# Heavy and light chain substitutions in an antibody against a bacterial phosphatase

The target is a protein-tyrosine-phosphatase from Burkholderiaceae.

Target sequence: MSGGVLMVCTANLCRSPVAQALLASRMPGVAVASAGVRAPAGRGADALAVQLMAKRGLDLSTHVTTPLAERHVRGAALILTMTHEQRDALLRKWPDAQPKVRRLGEAGGFDVVDPYRRNPFIFELAIAQIEQGLTDWRHAIGELRG

Starting antibody, heavy (VH) and light (VL) variable domains, each numbered sequentially: VH: QVQLQESGPGLVKPSETLSLTCTVSGGSKFSPFDYYGWIRQPPGKGLEWIGSILGYISPEYNPSLKSRVTISVDTSKNQFSLKMNSMTAADTAVYYCARYGPDINSKGSGRPYYYMAYWGQGTLVTVSS VL: QSALTQPPSVSGAPGQRVAISCTGSSASTGGNEGVHWYQQLPRTAPKLLIYGDNKRPSGVPDRFSGSQSGTSASLVITGLQPEDEADYFCQSWDFGLNAMVFGTGTKVTVL

Predicted complex (target, then binder):
Amino acid sequence: MSGGVLMVCTANLCRSPVAQALLASRMPGVAVASAGVRAPAGRGADALAVQLMAKRGLDLSTHVTTPLAERHVRGAALILTMTHEQRDALLRKWPDAQPKVRRLGEAGGFDVVDPYRRNPFIFELAIAQIEQGLTDWRHAIGELRG
Amino acid sequence: QVQLQESGPGLVKPSETLSLTCTVSGGSKFSPFDYYGWIRQPPGKGLEWIGSILGYISPEYNPSLKSRVTISVDTSKNQFSLKMNSMTAADTAVYYCARYGPDINSKGSGRPYYYMAYWGQGTLVTVSS
Amino acid sequence: QSALTQPPSVSGAPGQRVAISCTGSSASTGGNEGVHWYQQLPRTAPKLLIYGDNKRPSGVPDRFSGSQSGTSASLVITGLQPEDEADYFCQSWDFGLNAMVFGTGTKVTVL
């Protein structure tokens, strides 16, 4: 994927696939992908993530976990991480990417909570934080429309 | 400091609908990240979770009560409400509203826990003819 | 249907130590949502005492402590005082029921 938004979390199981699906739904003209700073390759999204997205009419069952690689960093116009720790980890490996690597929750001053192996209410909180971040970034993301 | 106050009728007839309101004052206004909920306690008995609502749009209910419970929010009045249909004598209880813990604030990556940090004083609802 | 079992009562003299158990399952007290504890004085609302197994909110005296191991949790009160006479409830999430669950409650009596 070239020139769009890259959503980044740690494992690419929960937060970044959800952020990818939600953005794709909000803004179909914007290219969006997701990856993880320490992701396994070739696994599916977390089962609760799939279930909660299905309740919203979004199909996450085809998601494939993707380790973050240089080609993803170079190809993205905007990189949105779920936490400051993920941003910092990315920038230690690719310091030249600094101008385009931001936190999804930057404007609201928050990190997206880790919903892995948590009850559905904690997962819904993560989704609400992602939705707020997408709203905050809507103007900048909209300018990336292909 | 967050304060919660329940209001509504103390007496409800069998088969009627209970409607309670919780007014939130002090501290922060409603945000999309705040959880609020309802818990009840029959006289001399333990606590039962009724349901919760996240950010005024995402309610979740105790599966044993889900078919007859609705939780909603009025952000303009800083209120959230409980409706419970088809009341019976078994529903006689003190009803509490609550706000969940704030440890998932915007500044940290701390581990959030799902617990009630703030409680209203409770309101007794009696179901009687 | 409560998923968490507590003893109905415990007692101690002022200055003594009491412990309250809370037993559930791998899906509740043995899960990763933590066990939380509430104190309920007579005719009052519950008040948070311990959260996340062992964390004490500001304003709660350090004579209250919590722990969790396996499928059980414990609240310990040391230096028991007359004002500690109350009902105590544990609380967790139950992944099997998909619900928040409370313990059966324990009455602490100060002799």

Structures and binding changes alike are computed, not measured: they reflect how favorably a prediction model judged each variant's interface, and whether any of these antibodies really binds is unknown.

## 1. Heavy K107L

Heavy Lys107, in CDR-H3, made only a marginal contact with target Gly109. The K107L substitution traded its long, positively charged side chain for a greasy one.

Predicted affinity held steady, so the best design so far kept Lys107. Leu107 made an equally marginal contact, now with target Val113. The likely reason is that this side chain sits at the edge of the interface, where neither charge nor grease finds much to work with.

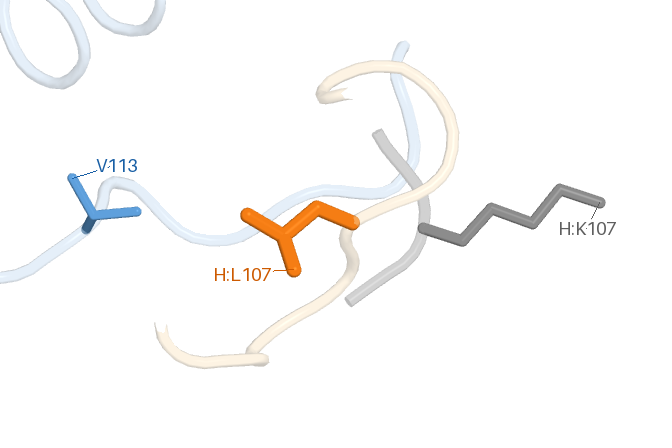
Heavy K107L with the old binder laid onto the new pose: old side chain gray, new one orange, target Val113 blue. In every panel, a dashed line is a polar contact in that particular model; the discussion ignores those that don't recur across predictions.

## 2. Heavy Y35W

Heavy Tyr35, in CDR-H1, lay against target Phe121, a helix residue, and its side chain hydrogen-bonded to the backbone of that same residue. Y35W replaced it with a larger aromatic side chain.

Predicted affinity rose, and Trp35 was carried forward. In the new pose it lay against Phe121, Ile122 and Leu125, although the hydrogen bond was no longer seen. The wider aromatic surface probably suited this greasy stretch of helix well enough to make up for the lost bond.

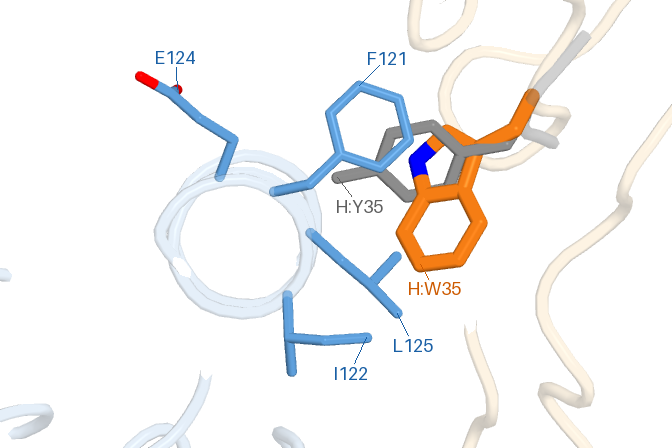
Heavy Y35W beside target Phe121, Ile122, Glu124 and Leu125.

## 3. Heavy L54N/K107D, light N32Y

Three substitutions came together here. Heavy Leu54, in CDR-H2, rested on target Glu124. Heavy Lys107 grazed His84 and Gly109. Light Asn32, in CDR-L1, used its side chain to hydrogen-bond to the backbone of target Arg117.

With all three in place, predicted affinity fell, and none was kept. Neither Asn54 nor Asp107 held a steady contact, and Tyr32 only grazed Arg118. Elsewhere, heavy Ile57, Tyr100 and Tyr114 gained contacts with Glu124, Phe121 and Ile122, while heavy Phe33 let go of Gln132 and heavy Arg111 of Arg118. The shorter, polar Asn54 may have been a poor stand-in for leucine, but this trial cannot separate the three.

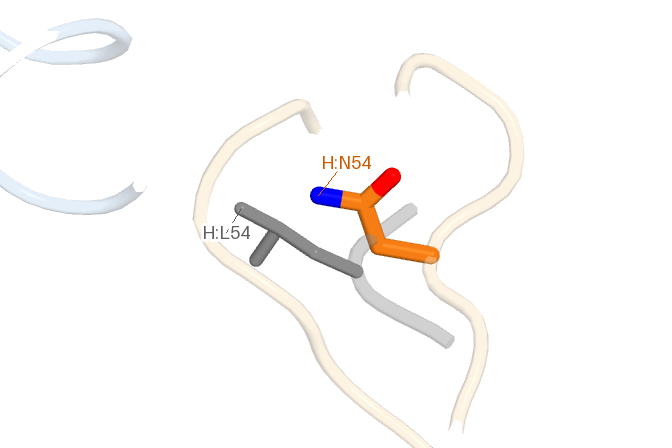
Heavy L54N with the old binder laid onto the new pose; no target residue lies close enough to be drawn.

## 4. Heavy I104P/Y114F, light E33R

Two of these substitutions were in CDR-H3: heavy Ile104 lightly touched target Leu125, and heavy Tyr114 lay against Phe121. The third, in CDR-L1, changed light Glu33, which formed a salt bridge with target Arg118, packed against Arg118 and Asn119, and hydrogen-bonded to Asn119's side chain and backbone.

Predicted affinity fell sharply, and the best design so far was unchanged. The model did not settle on a trustworthy pose, so no new contacts can be read from it. E33R put a positive charge where a negative one had been paired with Arg118, which probably hurt, though the share of the two heavy chain changes is unknown.

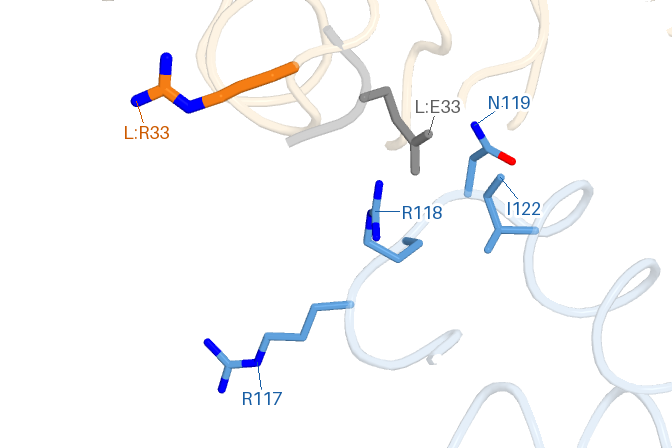
Light E33R near target Arg117, Arg118, Asn119 and Ile122.

## 5. Heavy W35H/P102Q, light N98S

Heavy Trp35 covered target Phe121, Ile122 and Leu125. Heavy Pro102, in CDR-H3, had no steady contact, and light Asn98, in CDR-L3, just brushed Pro120.

This combination was set aside, because predicted affinity fell. His35 kept only Phe121. Gln102 brushed Leu125, Ser98 touched nothing steadily, and light Met100 newly packed against Phe121. Histidine is smaller and more polar than tryptophan, which may explain the reduced coverage, but the three changes were not tested apart.

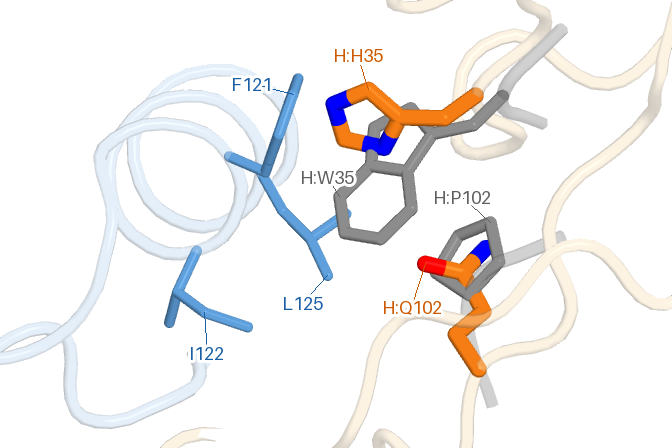
Heavy W35H and P102Q near target Phe121, Ile122 and Leu125.

## 6. Heavy S52E

Heavy Ser52, in CDR-H2, had no steady contact with the target in the best design so far. S52E introduced a longer, negatively charged side chain there.

Predicted affinity fell, and Ser52 stayed. Glu52 did reach target Phe121, so the substitution gained a contact and still lost ground. A likely reason is that a charged group gains little from lying against a greasy aromatic ring.

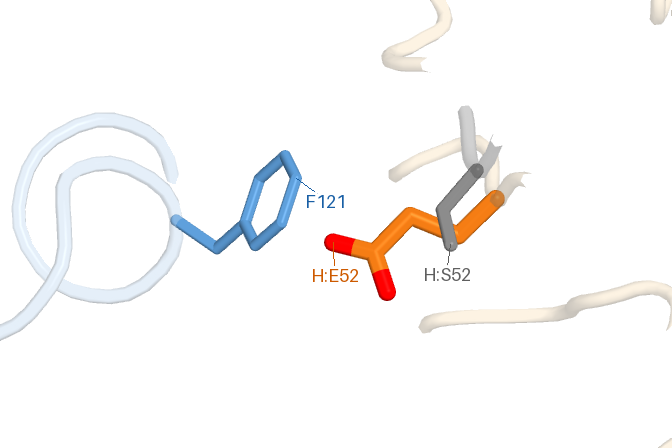
Heavy S52E beside target Phe121.

## 7. Heavy P32F

Heavy Pro32, in CDR-H1, lightly touched target Ala128 and Gln132, on a helix. P32F brought in a bulky aromatic ring.

Here too predicted affinity fell, and the proline was retained. Phe32 packed against Gln132, and heavy Ile104 gained a firmer contact with Leu125. On contacts alone this looks like an improvement, so they do not explain the result.

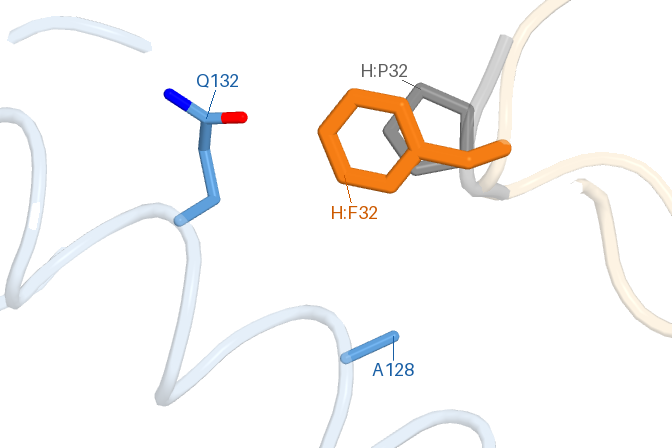
Heavy P32F beside target Ala128 and Gln132.

## 8. Heavy E60L/Y114V, light G31E

Heavy Glu60, in CDR-H2, packed against target Phe121 but sat close to Glu124, which carries the same negative charge. Heavy Tyr114 also lay against Phe121. Light Gly31, in CDR-L1, had no steady contact.

Predicted affinity rose, and all three substitutions were carried forward. Leu60 packed against Pro120 and Phe121, Val114 stayed on Phe121, and Glu31 still touched nothing steadily. Heavy Tyr100 and light Met100 gained contacts with Phe121, light Asn32 gained a backbone hydrogen bond to Arg118, and heavy Arg111 lost its packing on Arg118. Removing the like charge near Glu124 is a plausible source of the gain, but no single change can be given the credit.

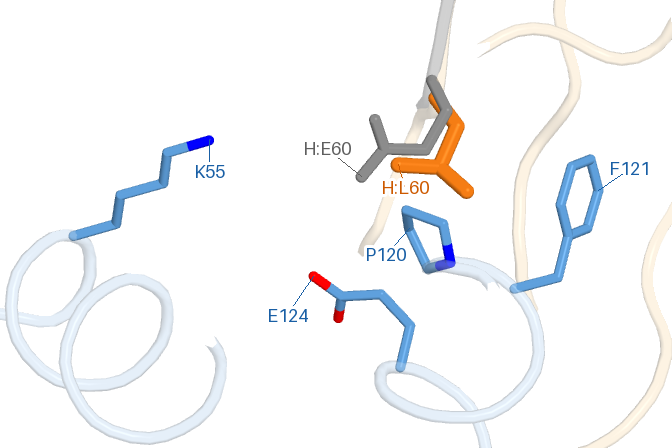
Heavy E60L near target Lys55, Pro120, Phe121 and Glu124.

## 9. Heavy I57R/V114Y, light F95H

Heavy Ile57, in CDR-H2, had no steady contact. Heavy Val114 packed against target Phe121, and light Phe95, in CDR-L3, against Arg118 and Asn119. V114Y restored the starting residue at that position.

Predicted affinity fell, leaving the best design so far as it was. Arg57 formed a salt bridge with target Glu131 and packed on Ala128, while Tyr114 touched both Phe121 and Ile122. Against that, His95 kept only Asn119, and heavy Ser58 lost its hydrogen bond to and packing on Glu124. Those losses may have outweighed the new salt bridge, though the changes were not separated.

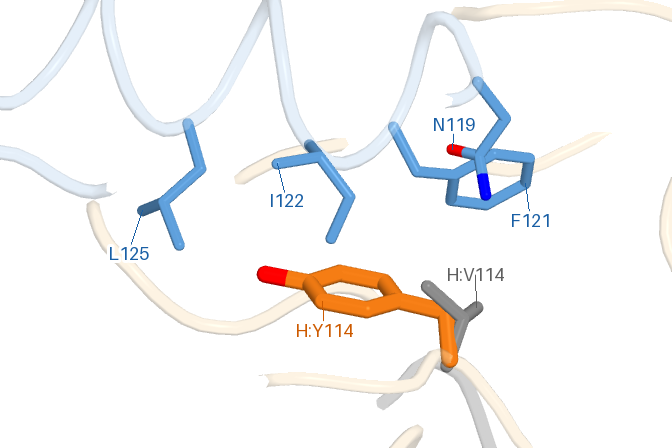
Heavy V114Y near target Asn119, Phe121, Ile122 and Leu125.

## 10. Heavy S58T, light W93Y/N98G

Heavy Ser58, in CDR-H2, hydrogen-bonded to target Glu124 and packed against it. Light Trp93, in CDR-L3, spanned Asn119, Pro120 and Phe121. Its neighbor in the same loop, light Asn98, grazed Pro120.

Predicted affinity rose, and all three substitutions joined the best design so far. Thr58 kept its packing on Glu124 without the hydrogen bond, Tyr93 held the same three residues as tryptophan had, and Gly98 made no steady contact. Since nothing was visibly gained, the contacts do not account for the rise, nor do they show which change mattered.

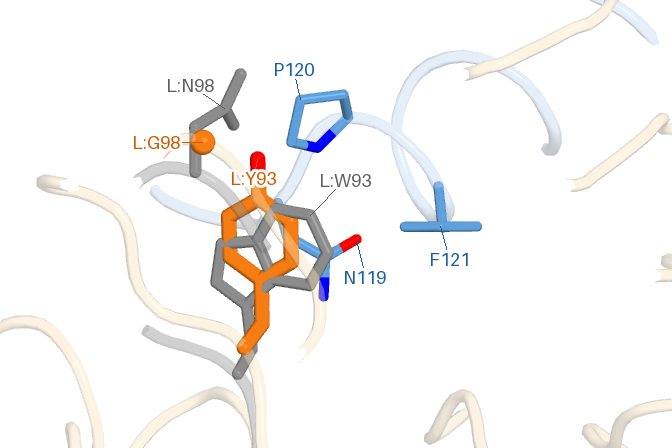
Light W93Y and N98G near target Asn119, Pro120 and Phe121.

## 11. Heavy G110N/P112V, light N32Y

Heavy Gly110, in CDR-H3, had no steady contact. Nearby heavy Pro112 packed against target Val113 and Ile122 and made a backbone hydrogen bond to Arg118. Light Asn32 also reached Arg118 through its backbone.

Predicted affinity was essentially unchanged, so none of the three was adopted. Asn110 stayed out of contact. Val112 kept Val113 and the backbone bond but lost Ile122, while Tyr32 kept its backbone bond and added a hydrogen bond to, and packing on, Arg117. The gain at one position may have offset the loss at the other.

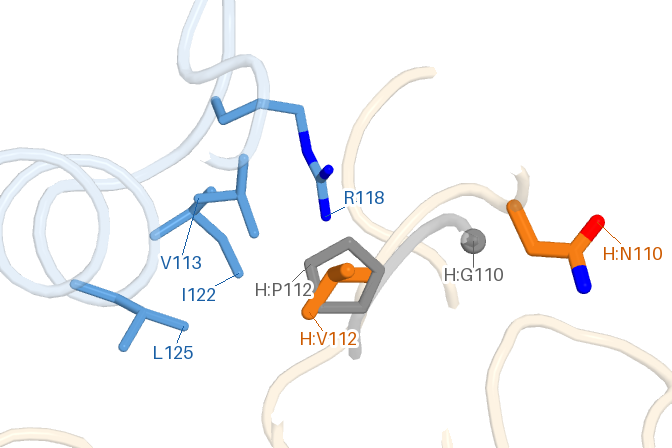
Heavy P112V and G110N near target Val113, Arg118, Ile122 and Leu125.

## 12. Heavy D103G/G108T, light N32Y

Heavy Asp103, in CDR-H3, had no steady contact, and heavy Gly108 in the same loop just touched target Asp111. Light Asn32 held its backbone hydrogen bond to Arg118.

No real change in predicted affinity followed, and the best design so far stood. Gly103 and Thr108 had no steady contact, and Tyr32 kept only the backbone bond. That bond does not depend directly on side chain identity, which fits the flat result.

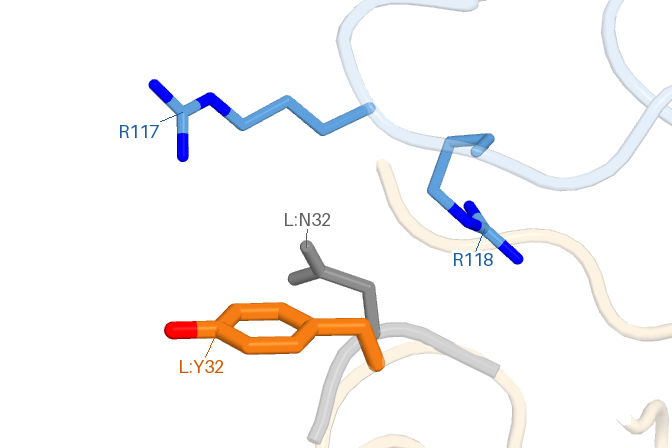
Light N32Y near target Arg117 and Arg118.

## 13. Heavy L60F/G108S/R111Y

Heavy Leu60 packed against target Pro120, Phe121 and Glu124. Heavy Gly108 grazed Asp111. Heavy Arg111, in CDR-H3, packed against Arg118 despite their matching positive charges.

Predicted affinity fell, and the three were dropped. Phe60 kept all of leucine's contacts, Ser108 grazed His84 and Asp111, and Tyr111 both packed against and hydrogen-bonded to Arg118. Meanwhile heavy Trp35 lost a hydrogen bond to the backbone of Phe121 and its packing on Glu124. That disturbance may have contributed, but its cause among the three is unclear.

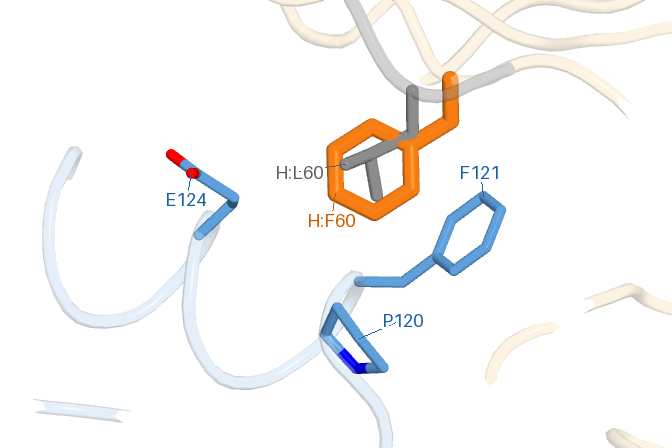
Heavy L60F near target Pro120, Phe121 and Glu124.

## 14. Heavy G110N

This trial put G110N into the best design so far by itself. Heavy Gly110 had no steady contact with the target.

Predicted affinity stayed level, and the glycine was kept. Asn110 had no steady contact either, so a small polar side chain probably made little difference at a position that does not meet the target.

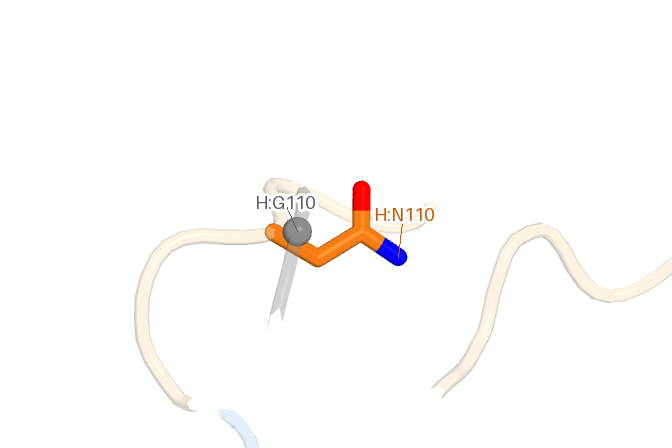
Heavy G110N, where no target residue lies close enough to be drawn.

## The final design

The overall best is the design that emerged from trial 10. It carries heavy Y35W, S58T, E60L and Y114V, and light G31E, W93Y and N98G. Its predicted affinity is far above that of the starting antibody, and its modelled interface is confident.

Final sequence: VH: QVQLQESGPGLVKPSETLSLTCTVSGGSKFSPFDWYGWIRQPPGKGLEWIGSILGYITPLYNPSLKSRVTISVDTSKNQFSLKMNSMTAADTAVYYCARYGPDINSKGSGRPYVYMAYWGQGTLVTVSS VL: QSALTQPPSVSGAPGQRVAISCTGSSASTGENEGVHWYQQLPRTAPKLLIYGDNKRPSGVPDRFSGSQSGTSASLVITGLQPEDEADYFCQSYDFGLGAMVFGTGTKVTVL

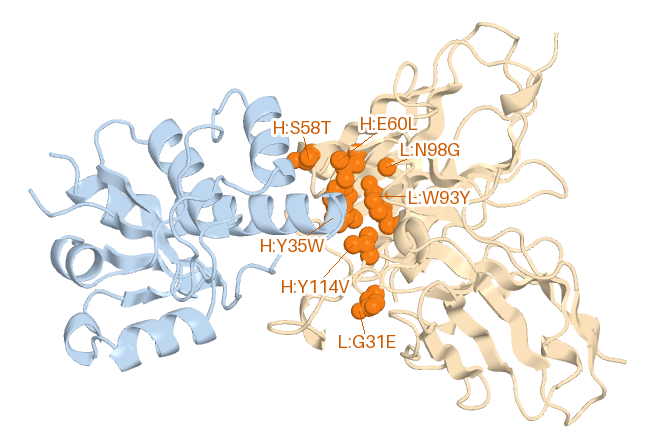
The whole final complex, target pale blue and binder pale orange, with side chains that differ from the start shown as orange spheres.

## What this target wants from a binder

The predictions favor a broad, greasy and aromatic surface around target Phe121. Heavy Trp35 is the clearest case: it beat tyrosine when tested alone, and histidine did worse within a combination. Heavy Leu60 and Val114 and light Tyr93 also pack there, but their benefit was seen only in combinations. Phenylalanine at heavy 60 came with a fall despite matching leucine's contacts, so more bulk is not reliably better.

Near target Arg118, the predictions favor a negative charge at light 33, where glutamate also engages Asn119. Reversing that charge accompanied the sharpest fall, though alongside two other changes. Heavy Arg111 is a caution: replacing it with tyrosine, in a combination, brought no gain even though it removed a like charge.

Near target Glu124, leucine at heavy 54 and serine or threonine at heavy 58 are reasonable choices. The predictions disfavor glutamate at heavy 52 and phenylalanine at heavy 32, each tested alone. Heavy 107 tolerated leucine and heavy 110 tolerated asparagine, so those positions offer freedom rather than affinity. Above all, a new contact is not proof of a better interface: several variants gained one and still fell.